Substitutions in a minibinder modelled against a DUF4192 family protein

The starting design is a 71-residue minibinder that sets a helix and a strand against its target, a DUF4192 family protein from Promicromonosporaceae.

Target sequence: MSGIVPNQPLADDAALLAFASFLHDGVPPRWRTLWFVMLDGERRALPVIVPLDHVPDEPDVRTVNELGHAWHAMLHGEPGASILLMLERPGSADASFEDHAWGVALRAAAAEQDLAVAGFFLATADGVVALTPD

Starting design: MRSARVRDLRLGRVEEVPIDDLPPEVRRAFEEQKEYIIELLRELGLEDIPLRIFIKLPETGLFYQFEMKVN

The predicted pose of the binder on its target:
Amino acid sequence: MSGIVPNQPLADDAALLAFASFLHDGVPPRWRTLWFVMLDGERRALPVIVPLDHVPDEPDVRTVNELGHAWHAMLHGEPGASILLMLERPGSADASFEDHAWGVALRAAAAEQDLAVAGFFLATADGVVALTPD
Amino acid sequence: MRSARVRDLRLGRVEEVPIDDLPPEVRRAFEEQKEYIIELLRELGLEDIPLRIFIKLPETGLFYQFEMKVN
Repeated sequence: MSGIVPNQPLADDAALLAFASFLHDGVPPRWRTLWFVMLDGERRALPVIVPLDHVPDEPDVRTVNELGHAWHAMLHGEPGASILLMLERPGSADASFEDHAWGVALRAAAAEQDLAVAGFFLATADGVVALTPD
Repeated sequence: MRSARVRDLRLGRVEEVPIDDLPPEVRRAFEEQKEYIIELLRELGLEDIPLRIFIKLPETGLFYQFEMKVN
């Protein structure tokens, strides 16, 4: 039996980081991609995982609003849902102003939808790190 | 769309699988969610970029990658 990834709850920061790292798979990014993974009320990843390629360097109001609307629609009222977010981009592993701006904007968009953000991660050629709010 | 890529992220393998050979639950998950993502891409003006969706089976390390034109 080759490696099986069980459908376990992503209940803490270590589990979230491990899952984000699994999605990143150590591949050096060539463009800015926003990954989002919706979690059910038991913190299990829903089956659908979306890498949205070529997002802008800085968040803009239209992009952020449309993401929030899509998340709401895709969840279909799933009770207790949350979202795991990962920004993959080329360049330095040091978080930039733009990376933090994405974090602020995405958390605001989720809040507009009554959707908790379970975690926000930055992925670069050097790996995956959590980005905490300032 | 005639096939999907089956990706084992832990082993790094990728192969093409005809749509008719996919597990039914994978196809259903894709069909249920694709319209919301298509709508997102159209609202963002990104309909020229191919849609990508990964479907993860809960009990395997297999990801089914779908890539299709939006228009």

Binder strand 3 pairs with the target's Pro47–Pro51 loop segment, helix 1 lies along the target helix bearing Arg62 and Met74, and strand 1 reaches target Asp25. All structures are computed, and every effect on binding is judged from a prediction of the interface, with nothing measured.

1. Changing binder glutamine 33 to tryptophan and lysine 56 to isoleucine improves predicted binding, making this variant the incumbent, or best design so far. In helix 1, Trp33 keeps target Val48 and adds Met74. In strand 3, Ile56 trades target Phe19 for Pro6 while retaining Ile49 and the backbone hydrogen bond to Pro47. These nonpolar surroundings may suit either new side chain.

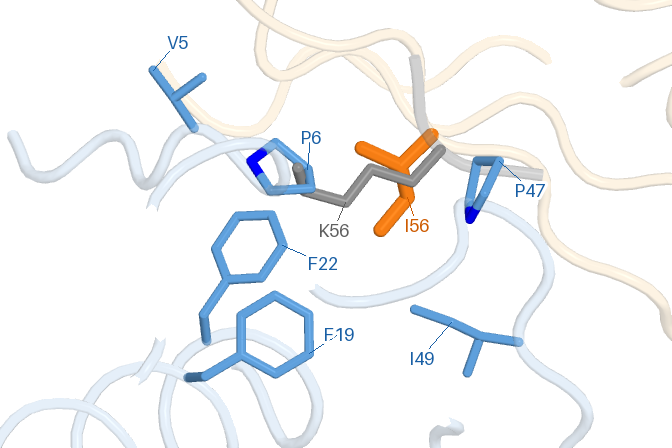
Lysine 56 to isoleucine, with the old side chain gray, the new one orange, and target residues including Pro6, Phe19 and Ile49 blue. In every panel, a dashed line is a polar contact in that particular model; the text follows the consensus of the predictions, so the two can differ.

2. With arginine 52 to leucine and phenylalanine 54 to leucine, the variant ranks worse. In the incumbent's strand 3, Arg52 forms a salt bridge with target Asp53, and Phe54 rests against target Trp35 and Pro51. The variant cannot be placed reliably, so lost aromatic packing is only a possible cause.

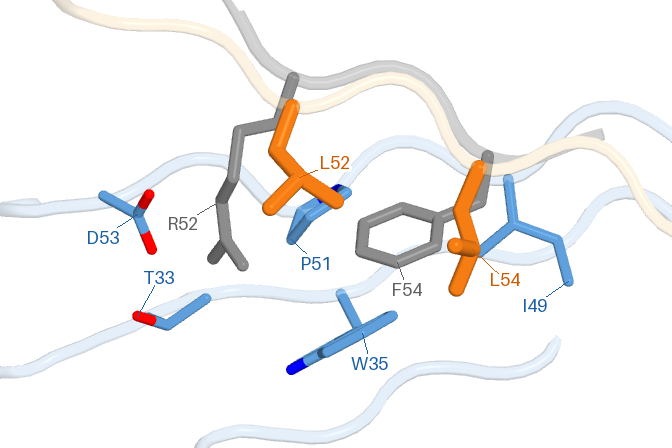
Arginine 52 and phenylalanine 54, each to leucine, overlaid on the earlier pose near target Trp35, Pro51 and Asp53.

3. The substitution of leucine 40 to aspartate is predicted to diminish binding. Leu40, in helix 1, contacts target Ala70, whereas the variant has no dependable pose. A short, charged side chain probably suits this largely nonpolar site poorly.

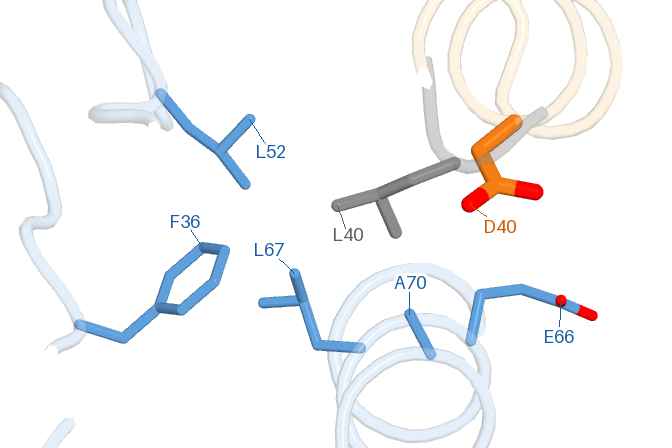
Leucine 40 to aspartate beside target Leu52, Glu66, Leu67 and Ala70.

4. Arginine 52 to histidine with glutamate 59 to alanine greatly reduces predicted binding. Binder Arg52 engages target Pro51 and Asp53, while the loop residue Glu59 only grazes target Asn7. The variant's placement is uncertain, and these contacts do not explain so large a drop.

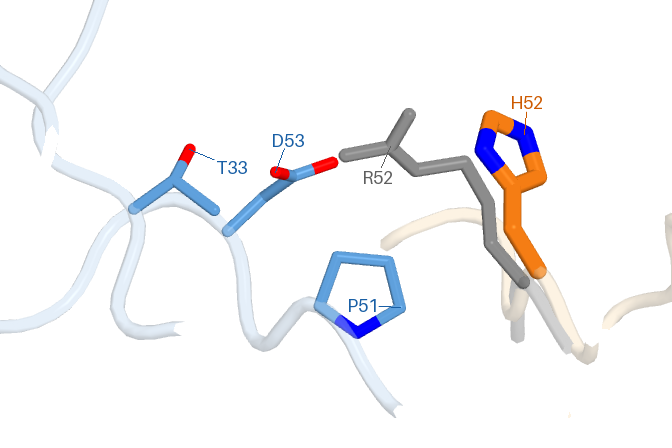
Arginine 52 to histidine near target Thr33, Pro51 and Asp53.

5. Returning tryptophan 33 to glutamine while changing isoleucine 55 to valine strengthens the modelled interaction, and both are kept. Gln33 preserves packing with target Val48 and Met74 and adds a hydrogen bond to the Met74 backbone. The smaller Val55, in strand 3, merely brushes target Pro47 and Val48. Elsewhere, binder Tyr36 gains contact with target His76, and Glu43 a salt bridge to target Arg62. The added polar bonds may contribute, but neither substitution is isolated.

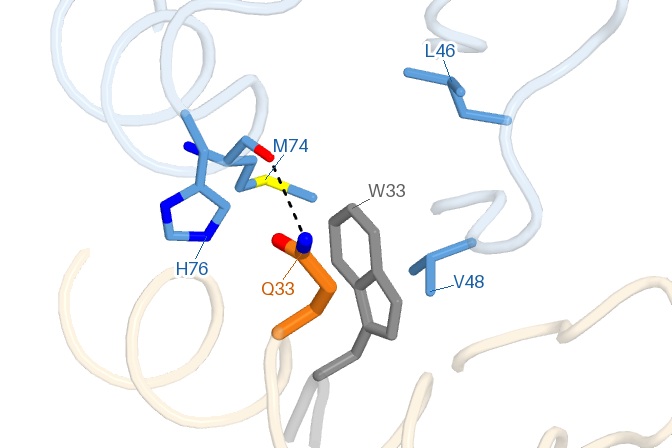
Tryptophan 33 to glutamine beside target Val48, Met74 and His76.

6. Valine 26 to threonine with glycine 61 to serine ranks far worse. Val26, in helix 1, has no lasting target contact, and Gly61, in strand 4, scarcely reaches target Pro6. No reliable pose emerges. The contacts offer little explanation, though the binder's own fold might be disturbed.

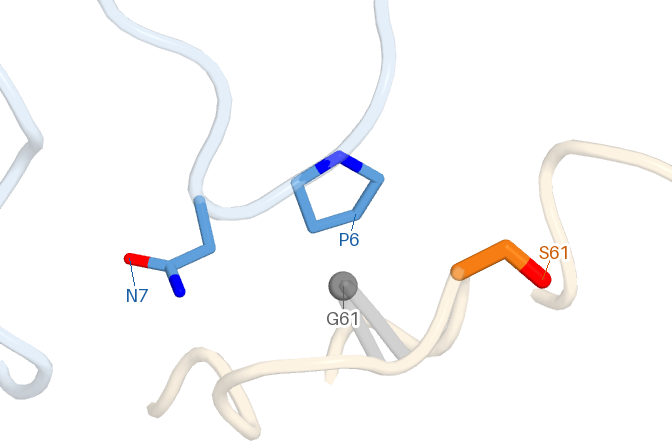
Glycine 61 to serine near target Pro6 and Asn7.

7. Changing leucine 40 to isoleucine and glutamate 59 to glutamine makes the modelled interaction much weaker. The incumbent's Leu40 nestles among target Leu52, Glu66, Leu67 and Ala70, while Glu59 has no steady partner. The variant is not confidently placed. Isoleucine branches nearer the backbone and may fit badly, although an effect at position 59 cannot be excluded.

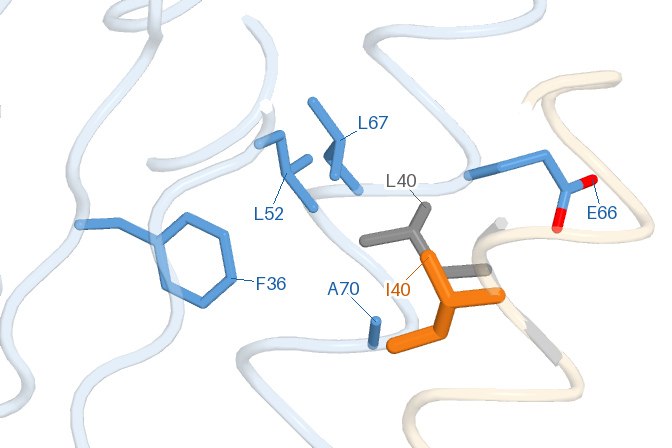
Leucine 40 to isoleucine among target Leu52, Glu66, Leu67 and Ala70.

8. Leucine 40 to tyrosine with glutamate 59 to aspartate is far inferior by the score. The same Leu40 packing is at stake, and again no trustworthy pose results. Tyrosine may be too bulky for the site, but the shortened loop side chain could also matter.

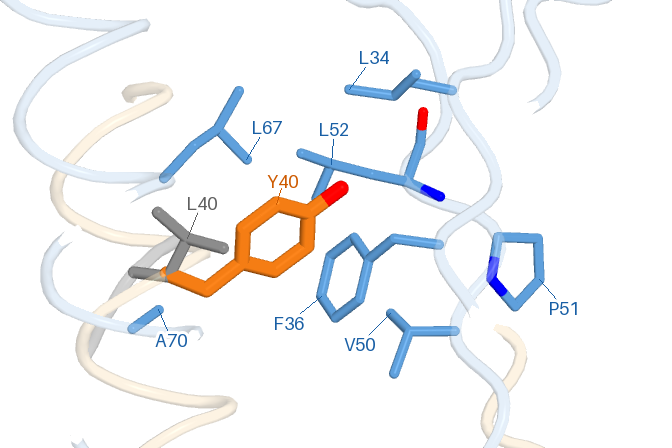
Leucine 40 to tyrosine, overlaid on the earlier pose near target Phe36, Leu52, Leu67 and Ala70.

9. Phenylalanine 63 to leucine is predicted to boost binding and is carried forward. In strand 4, Phe63 touches target Phe22, Leu23 and Ile49, of which Leu63 keeps only Phe22. However, binder Arg7 gains packing with target Asp25, Val55 with target Pro47, and Tyr36 a hydrogen bond to target His76. The smaller side chain may let the rest of the interface settle closer.

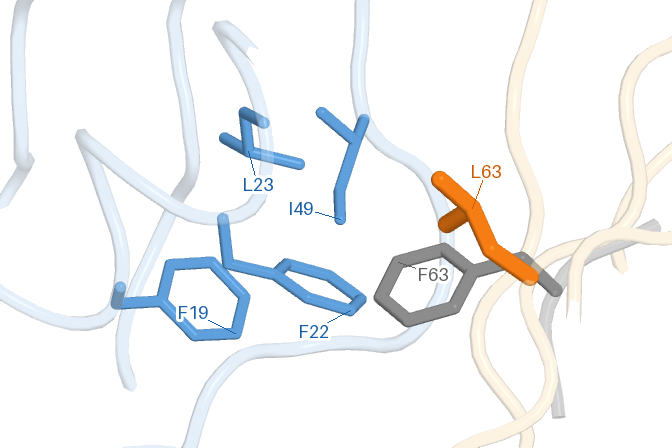
Phenylalanine 63 to leucine beside target Phe19, Phe22, Leu23 and Ile49.

10. With leucine 46 to isoleucine and phenylalanine 54 to isoleucine, predicted binding falls sharply. Loop position 46 loses its faint contact with target Leu52, Asp53 and His54, whereas Ile54 retains target Trp35, Ile49 and Pro51. Farther away, binder Gln33 releases target Met74, and Tyr36 loses its hydrogen bond to target His76, suggesting that helix 1 shifts.

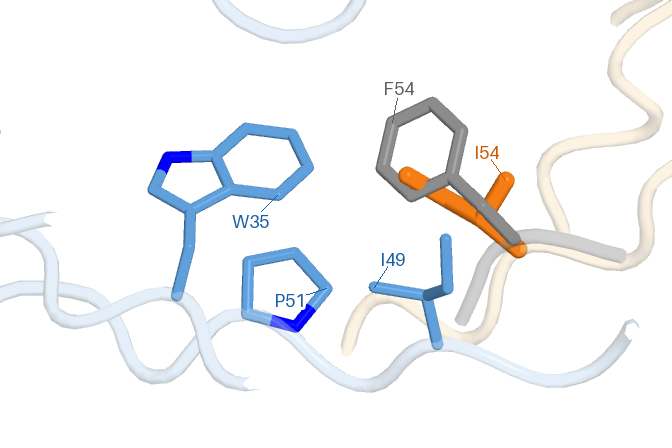
Phenylalanine 54 to isoleucine against target Trp35, Ile49 and Pro51.

11. Tyrosine 36 to phenylalanine with arginine 52 to proline leaves predicted binding essentially unchanged, so the incumbent stays. In helix 1, Phe36 still meets target Ala73, Met74 and His76 but lacks the hydroxyl that bonded to His76. Pro52 keeps target Pro51 and gives up the Asp53 salt bridge. Both polar bonds appear dispensable here, although a new salt bridge from binder Arg5 to target Asp25 may compensate.

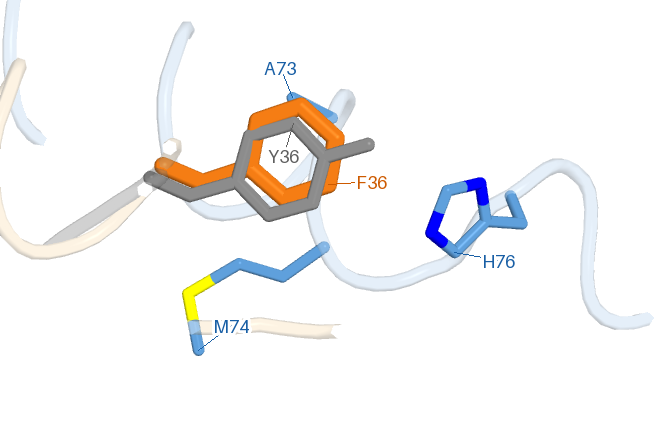
Tyrosine 36 to phenylalanine near target Ala73, Met74 and His76.

12. Glutamine 33 to alanine with tyrosine 36 to phenylalanine ranks worse. Ala33 reaches target Val48 but loses both packing and hydrogen bonding with Met74, and Phe36 exchanges target His76 for Ala70. Binder Ile37 also parts from target Met74. Since Phe36 is tolerated in variant 11, albeit with another partner, shortening Gln33 is the likelier cause.

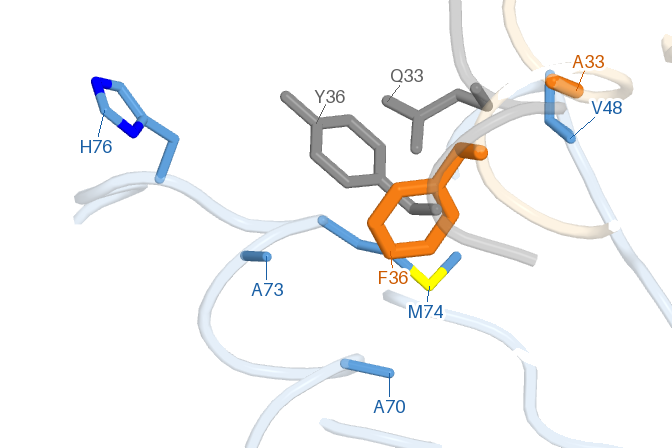
Glutamine 33 to alanine and tyrosine 36 to phenylalanine near target Val48, Ala70, Met74 and His76.

13. Leucine 41 to isoleucine with leucine 46 to lysine is superior by the score and becomes the incumbent. Ile41, in helix 1, largely withdraws from target Leu52. Lys46 lies against that residue and hydrogen-bonds to the target backbone at Asp53 and His54, which Leu46 only skimmed. Binder Arg5 gains the salt bridge to target Asp25, while Tyr36 loses its hydrogen bond. Lysine's long carbon chain and amine tip plausibly suit this loop, though the gain belongs to the pair.

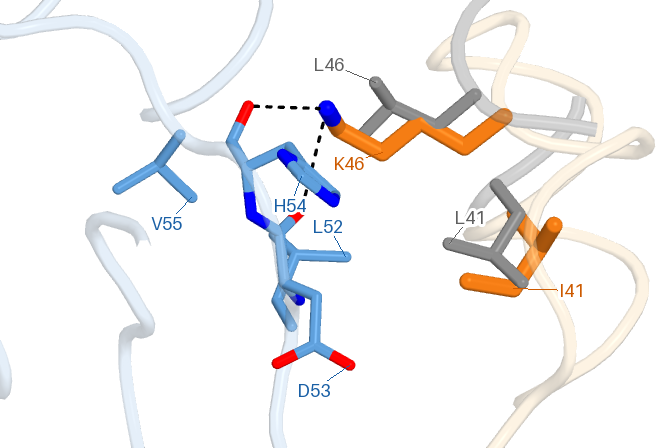
Leucine 41 to isoleucine and leucine 46 to lysine beside target Leu52, Asp53 and His54.

14. Changing leucine 44 to tyrosine and phenylalanine 54 to leucine greatly weakens the modelled interaction. In helix 1, Tyr44 keeps target Leu52 and bonds to the Asp53 backbone but abandons Thr63 and Glu66. Leu54 retains the backbone pairing with target Ile49 yet no longer packs against it. Either loss of packing could contribute, as could the loss of binder contacts to target Phe22 and Asp25.

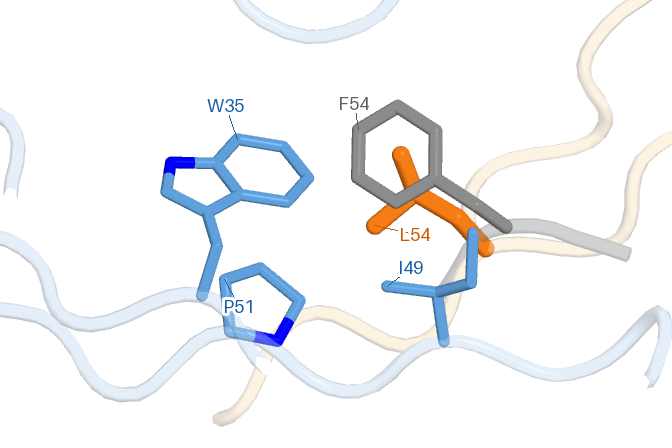
Phenylalanine 54 to leucine near target Trp35, Ile49 and Pro51.

15. Glutamate 43 to leucine with isoleucine 53 to phenylalanine is predicted to diminish binding severely. In helix 1, Leu43 removes a like-charge pairing with target Glu66 but forfeits the salt bridge and backbone hydrogen bond to Arg62. In strand 3, Phe53 hardly meets target Val50, against which Ile53 rested. These losses may outweigh any relief from repulsion.

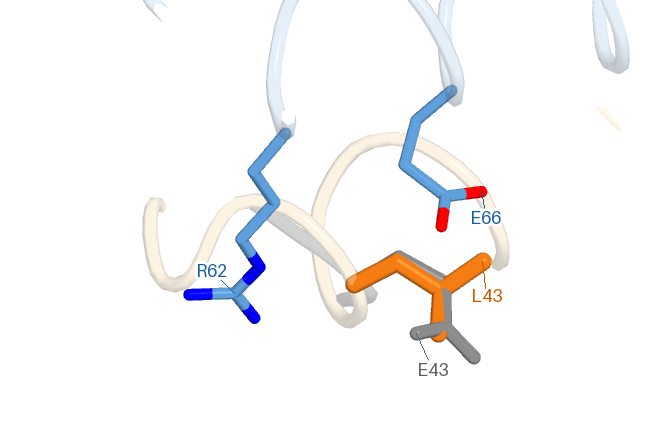
Glutamate 43 to leucine beside target Arg62 and Glu66.

16. Glutamate 43 to leucine with proline 50 to leucine ranks far worse. Leu43 contacts target Glu66 and Leu67 but loses Arg62, while loop position 50 stays at the fringe of target Asp53. Binder Gln33 also loses its hydrogen bond to target Met74. The repeated drop with Leu43 suggests that glutamate matters, although removing proline may also loosen the loop.

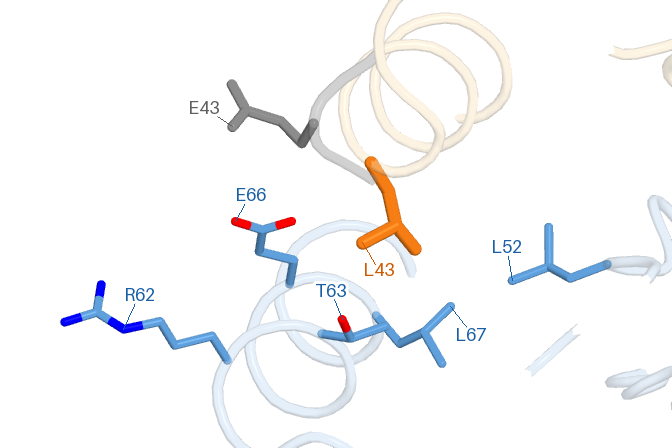
Glutamate 43 to leucine near target Arg62, Thr63, Glu66 and Leu67.

The best design overall is variant 13: MRSARVRDLRLGRVEEVPIDDLPPEVRRAFEEQKEYIIELIRELGKEDIPLRIFVILPETGLLYQFEMKVN

It ranks far better than the start, and its interface is confidently predicted. It carries leucine 41 to isoleucine, leucine 46 to lysine, isoleucine 55 to valine, lysine 56 to isoleucine and phenylalanine 63 to leucine.

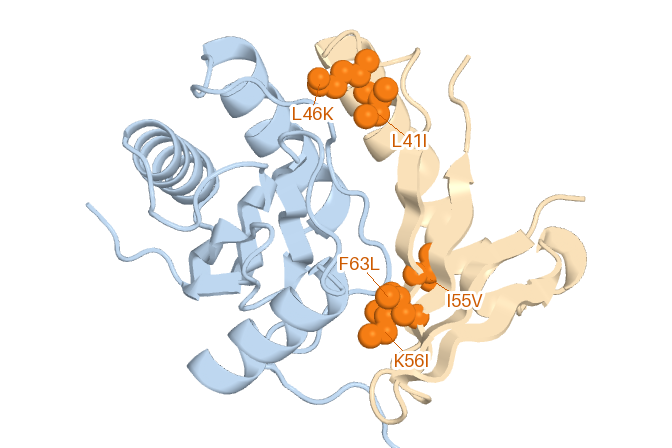
The final complex, with the target pale blue, the binder pale orange, and side chains that differ from the start as orange spheres.

The predictions favor a binder that pairs its strand backbone with target Pro47 and Ile49 and covers the neighboring surface with nonpolar side chains: aromatic Phe54, aliphatic Ile53, Val55 and Ile56, and leucine in preference to phenylalanine at 63. Along the binder helix, they favor an aromatic ring at 36 and leucines at 40 and 44. Polar anchors flank this packing, with binder Gln33 bonding to the target backbone at Met74, Glu43 pairing with target Arg62, Lys46 reaching the target backbone at Asp53 and His54, and Arg5 and Arg7 meeting target Asp25.

The predictions disfavor aspartate at binder position 40. Less certainly, because the evidence comes from paired substitutions, they also argue against reshaping Leu40, enlarging Leu44 or Ile53, shortening Gln33, making Glu43 nonpolar and removing the ring of Phe54. Even positions with little target contact, such as binder Val26 and Gly61, should not be assumed free to change.